# Varying an antibody Fv against a UPF0345 family protein

Our target is a conserved UPF0345 family protein from Gammaproteobacteria: MKSIGFSSSSTGRASVGVMVEGEYTFSTAEPEEMTVISGALNVLLPDATDWQVYEAGSVFNVPGHSEFHLQVAEPTSYLCRYL

Here is our starting Fv, numbered sequentially along each chain: VH: EVQLVQSGAEVKKPGASVKVSCKASGYTFTKHSMHWVRQAPGQGLEWIGGIIPRSGYTIYRRKFQGRVTMTADTSTSTVYMELSSLRSEDTAVYYCARHAGTGLDYWGQGTLVTVSS VL: DVQVTQSPSSLSASVGDRVTITCRSSQSLFGGNPGDLLSWYLHKPGKAPQLLIYEASKRASGVPDRFSGSGSGTDFTLTISSLQPEDFATYYCMQSDIFPITFGQGTKVEIK

Every structure and every effect on binding here is a computed prediction, not a measurement.

## 1. Heavy-chain I52->W

We begin in CDR-H2 with heavy-chain I52->W, which is predicted to help binding greatly. Isoleucine rests against target H69 alone. Tryptophan keeps that contact, reaches target T25 and E67, and hydrogen-bonds to E67.

Its broad ring and donor NH plausibly outweigh two losses nearby: the heavy-chain H35 hydrogen bond to target E67, and the heavy-chain R54 contact with target T49. This variant becomes the parent sequence, the one we build on and compare against.

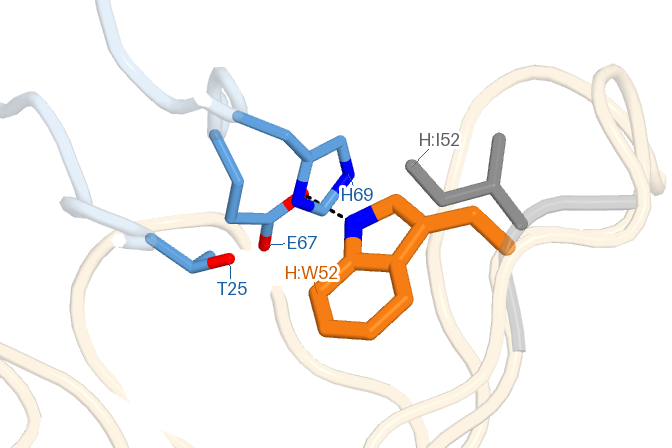
Heavy-chain I52->W, with the old side chain gray, the new one orange, and target T25, E67 and H69 blue. Here and below, any dashes link polar atoms that lie close in one sampled model; the description keeps to bonds found in a majority of the models.

## 2. Light-chain F99->L

Against the parent sequence, light-chain F99->L is expected to be a much weaker binder. This CDR-L3 phenylalanine lies against target T25 and E67 and shares a backbone hydrogen bond with T25. Leucine retains only the T25 packing, so the ring may both fill space and hold the backbone in register. We keep phenylalanine.

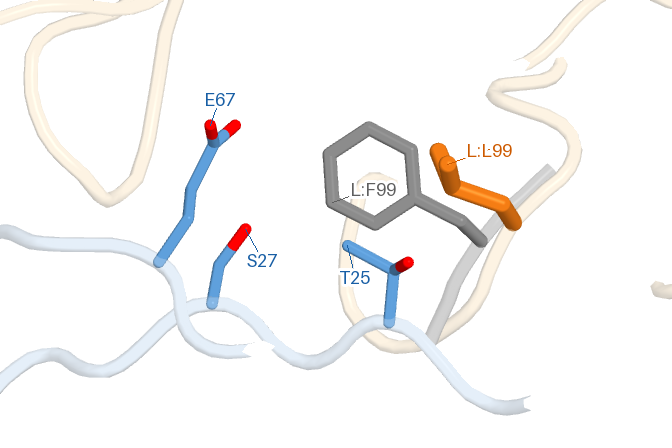
Light-chain F99->L beside target T25, S27 and E67.

## 3. Light-chain S96->G

For light-chain S96->G, also in CDR-L3, the computed verdict is strongly destabilizing for binding. Serine makes a backbone hydrogen bond to target S27. The glycine variant cannot be placed reliably on the target, so we have no new contacts to read. Added flexibility may loosen the loop. Serine stays.

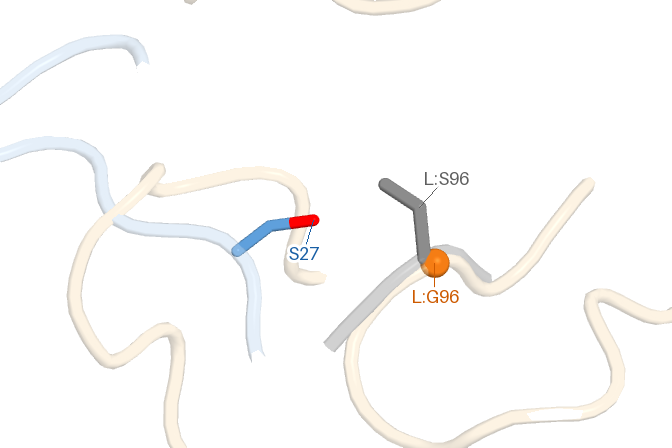
Light-chain S96->G near target S27, with the variant laid onto the parent's pose.

## 4. Heavy-chain W52->A

Heavy-chain W52->A seems, in the prediction, to hurt binding badly. Where tryptophan covers target T25, E67 and H69, alanine only grazes H69. A methyl group presumably leaves that surface uncovered, and it cannot replace the hydrogen bond to E67. We keep tryptophan.

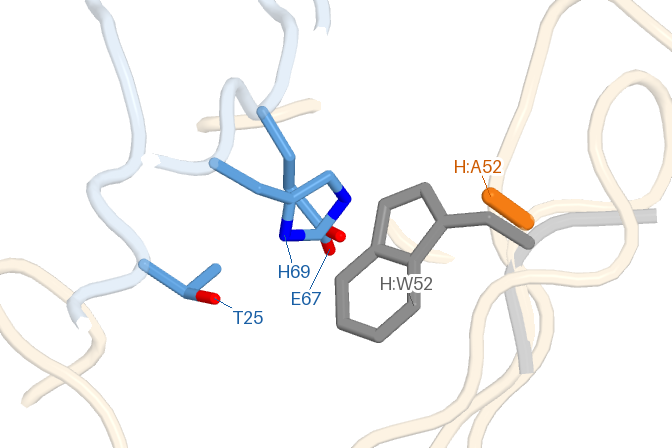
Heavy-chain W52->A with target T25, E67 and H69.

## 5. Light-chain E55->L

The light-chain E55->L variant is modelled as a far weaker binder than the parent sequence. This CDR-L2 glutamate sits against target A29, whereas leucine yields no trustworthy arrangement of the complex. That one contact hardly explains the drop. Perhaps the site needs polarity, since the glutamate hydrogen-bonds to target H65 in the starting design. Glutamate stays.

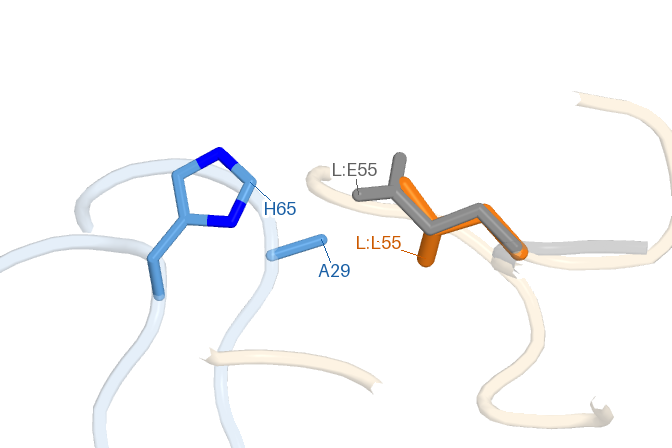
Light-chain E55->L near target A29 and H65, with the variant laid onto the parent's pose.

## 6. Light-chain G31->L

In CDR-L1, light-chain G31->L receives a computed verdict of roughly neutral. Glycine just brushes target Y82. Leucine makes a backbone hydrogen bond there and leans on target Y78, while light-chain F30 gains contacts with target M1 and S3. Notice that extra contacts need not improve a design. We leave this mutation behind.

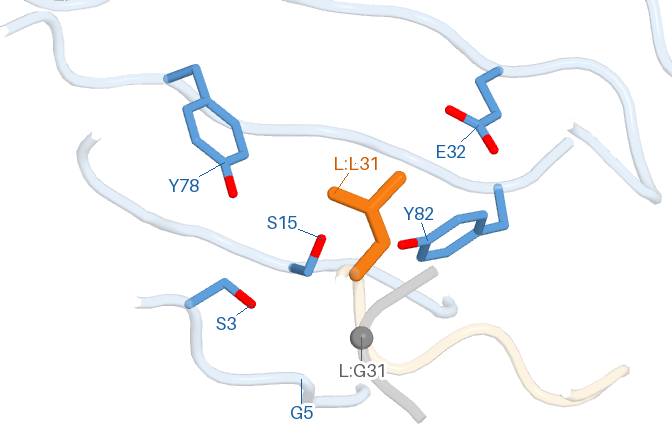
Light-chain G31->L among target S3, G5, S15, E32, Y78 and Y82.

## 7. Heavy-chain Y57->L

Back in CDR-H2, heavy-chain Y57->L is predicted to hurt binding. Tyrosine does two jobs, hydrogen-bonding to target E23 and nestling against target L44, W51 and H69. Leucine keeps only H69. It has no hydroxyl and is probably too short to span this patch, so tyrosine remains.

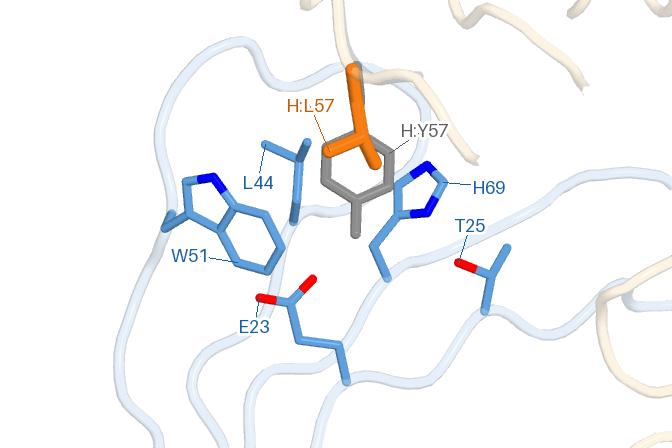
Heavy-chain Y57->L with target E23, T25, L44, W51 and H69.

## 8. Heavy-chain W52->Y

With heavy-chain W52->Y, we expect a much weaker binder than the parent sequence. The pose shifts, and tyrosine meets target P46 in place of T25, E67 and H69. The hydrogen bond to E67 goes, as does the one from heavy-chain Y57 to target E23.

An aromatic ring alone apparently falls short. Taken with isoleucine and alanine, this suggests that tryptophan's particular shape and donor placement matter, and we retain it.

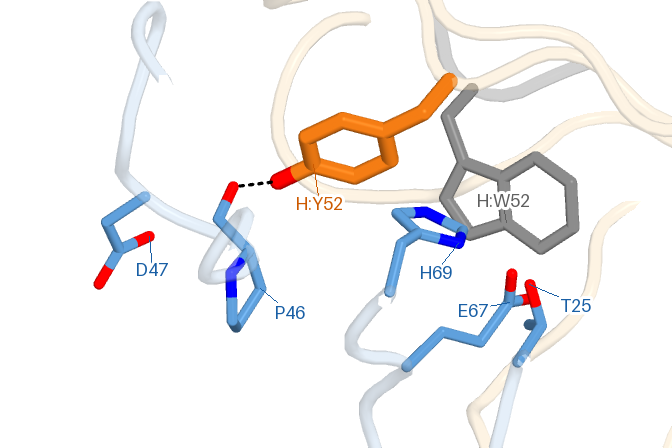
Heavy-chain W52->Y with target T25, P46, D47, E67 and H69.

## 9. Light-chain L29->D

For light-chain L29->D in CDR-L1, the computed verdict is stabilizing for binding. Leucine has no consistent partner on the target, while aspartate makes a backbone hydrogen bond to target S3. Light-chain L37 also gains contact with target A29.

No salt bridge appears, so the benefit may come from how the loop settles. This variant is now the parent sequence.

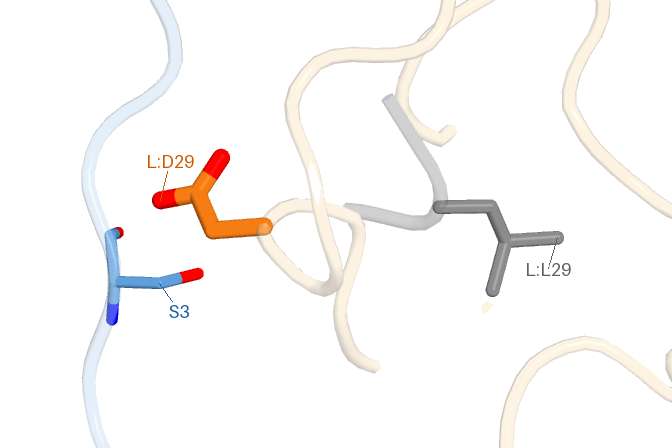
Light-chain L29->D near target S3, with the previous binder laid onto the new pose.

## 10. Heavy-chain A100->N

In CDR-H3, heavy-chain A100->N seems not to matter for predicted binding. Alanine skims target H65, and asparagine extends that faint touch to S66 and E67. Heavy-chain G101 gains a backbone hydrogen bond to target E67, but the new side chain probably stays too peripheral to contribute. We keep alanine.

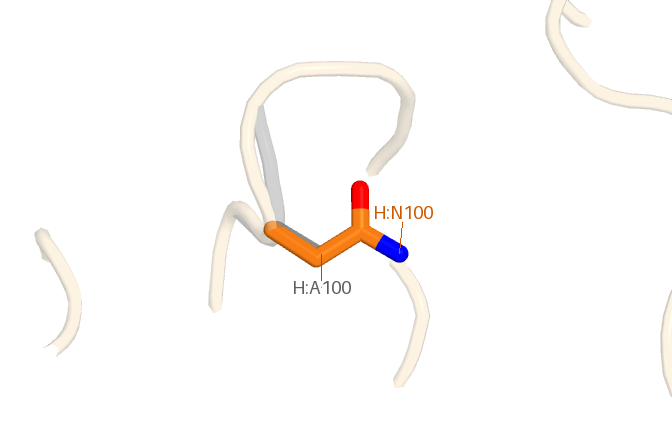
Heavy-chain A100->N, with no target residue close enough to be drawn.

## 11. Light-chain I98->L

The light-chain I98->L variant is expected to bind about as well as the parent sequence. Both residues contact target F26 from CDR-L3, and leucine adds target Y24. These equally sized hydrophobic side chains appear interchangeable here, and isoleucine stays.

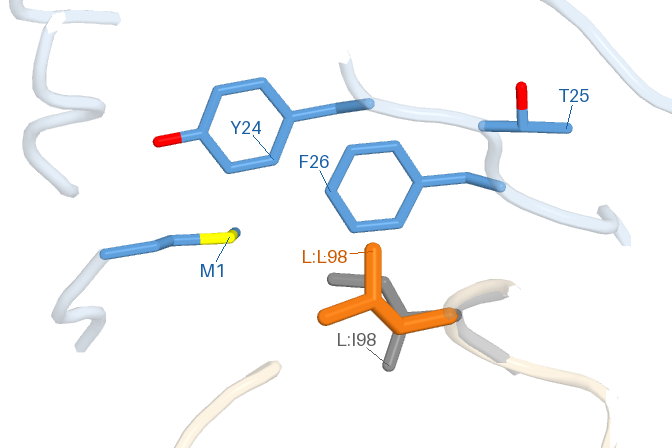
Light-chain I98->L beside target M1, Y24, T25 and F26.

## 12. Heavy-chain Y57->L

Heavy-chain Y57->L returns, now on the parent sequence carrying light-chain D29, and is computed to destabilize binding. This time leucine holds target L44 as well as H69. It still loses target W51 and the hydrogen bond to target E23, which supports a role for tyrosine's reach and hydroxyl. Again we keep tyrosine.

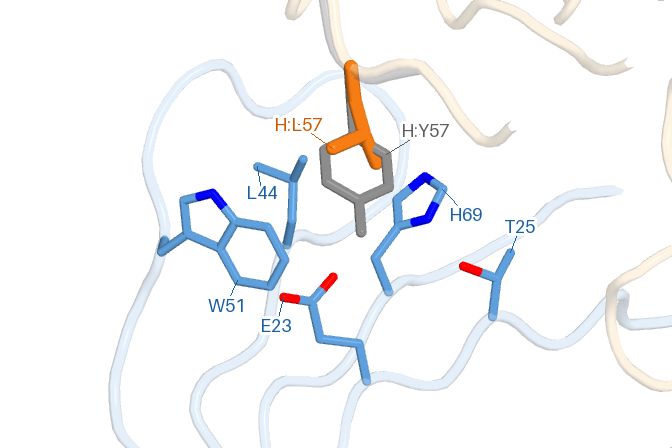
Heavy-chain Y57->L among target E23, T25, L44, W51 and H69.

## 13. Light-chain N33->G

Light-chain N33->G is predicted to make little difference to binding. This CDR-L1 asparagine only brushes target R13, A29 and E30, and glycine is just as loosely associated with target Y82. There seems to be little to lose or gain, and the parent sequence stands.

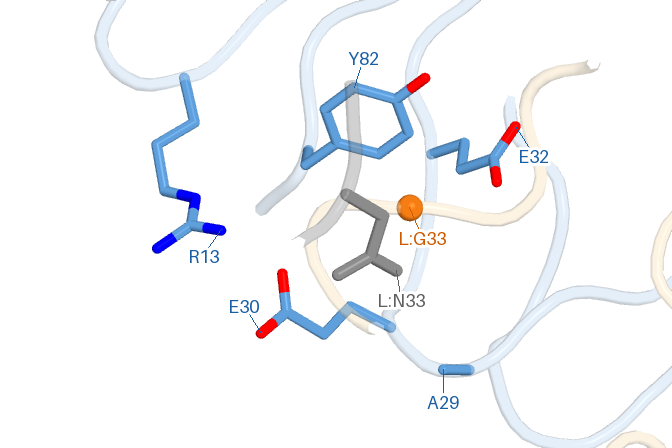
Light-chain N33->G with target R13, A29, E30, E32 and Y82.

## 14. Light-chain P34->D

Next door, light-chain P34->D is modelled as about equal to the parent sequence in binding. Proline rests on target R13, and aspartate on target Y82. Light-chain F30 gains backbone hydrogen bonds to target S3 and S15, plus packing against S15. Meanwhile, light-chain D29 and G31 lose their backbone bonds to target S3 and Y82, respectively. The exchanges may simply cancel. Proline stays.

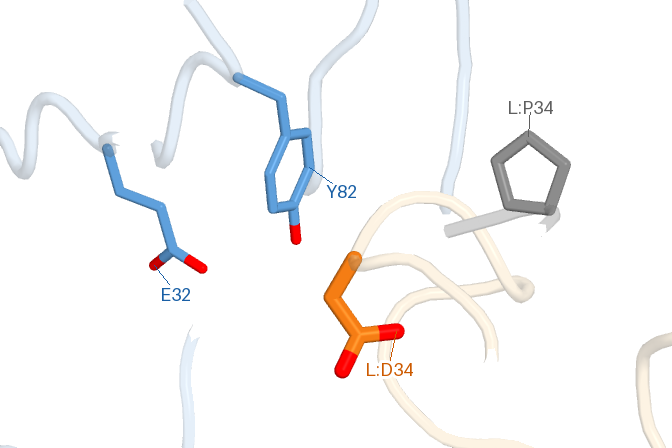
Light-chain P34->D near target E32 and Y82, with the parent laid onto the new pose.

## 15. Heavy-chain H99->L

For heavy-chain H99->L in CDR-H3, the computed verdict is about neutral. Leucine preserves histidine's packing against target E67 but not its hydrogen bond. Heavy-chain S33 also loses its bond to E67, heavy-chain T102 leaves target A29, and light-chain D29 loses its bond to target S3. The contacts do not explain why all this costs so little. We keep histidine.

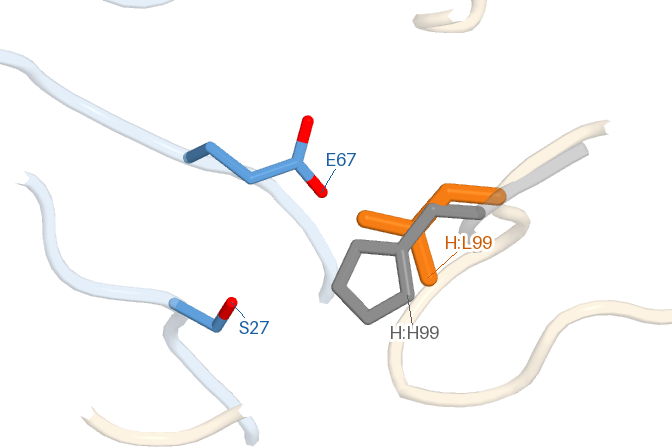
Heavy-chain H99->L beside target S27 and E67.

## What this target wants

The best design overall carries heavy-chain I52->W and light-chain L29->D. It is predicted to bind far better than the start, with moderate confidence in the modelled interface.

Here is its sequence: VH: EVQLVQSGAEVKKPGASVKVSCKASGYTFTKHSMHWVRQAPGQGLEWIGGIWPRSGYTIYRRKFQGRVTMTADTSTSTVYMELSSLRSEDTAVYYCARHAGTGLDYWGQGTLVTVSS VL: DVQVTQSPSSLSASVGDRVTITCRSSQSDFGGNPGDLLSWYLHKPGKAPQLLIYEASKRASGVPDRFSGSGSGTDFTLTISSLQPEDFATYYCMQSDIFPITFGQGTKVEIK

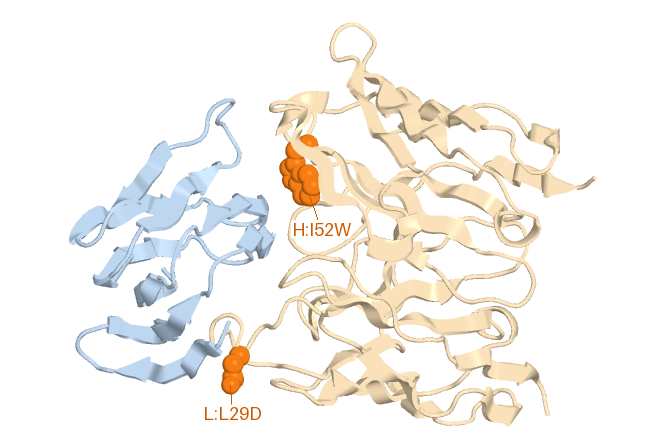
The whole final complex, with the target pale blue, the binder pale orange, and heavy-chain W52 and light-chain D29 as orange spheres.

So what should you take away? On the heavy chain, the predictions favor two aromatics that both pack and hydrogen-bond: tryptophan at 52 over target T25, E67 and H69, and tyrosine at 57 across target E23, L44, W51 and H69. They disfavor isoleucine, alanine or tyrosine at 52, and leucine at 57.

On the light chain, they favor preserving the backbone hydrogen bonds from S96, D97 and F99 to the target strand bearing T25 and S27. They also prefer glutamate at light-chain 55 and aspartate at 29. That means avoiding glycine at light-chain 96, and leucine at 29, 55 or 99.

Light-chain 31, 33, 34 and 98 and heavy-chain 99 and 100 each tolerate the one mutation tried, without clear gain. The predictions leave you some freedom there, provided the aromatic packing and the backbone pairing stay in place.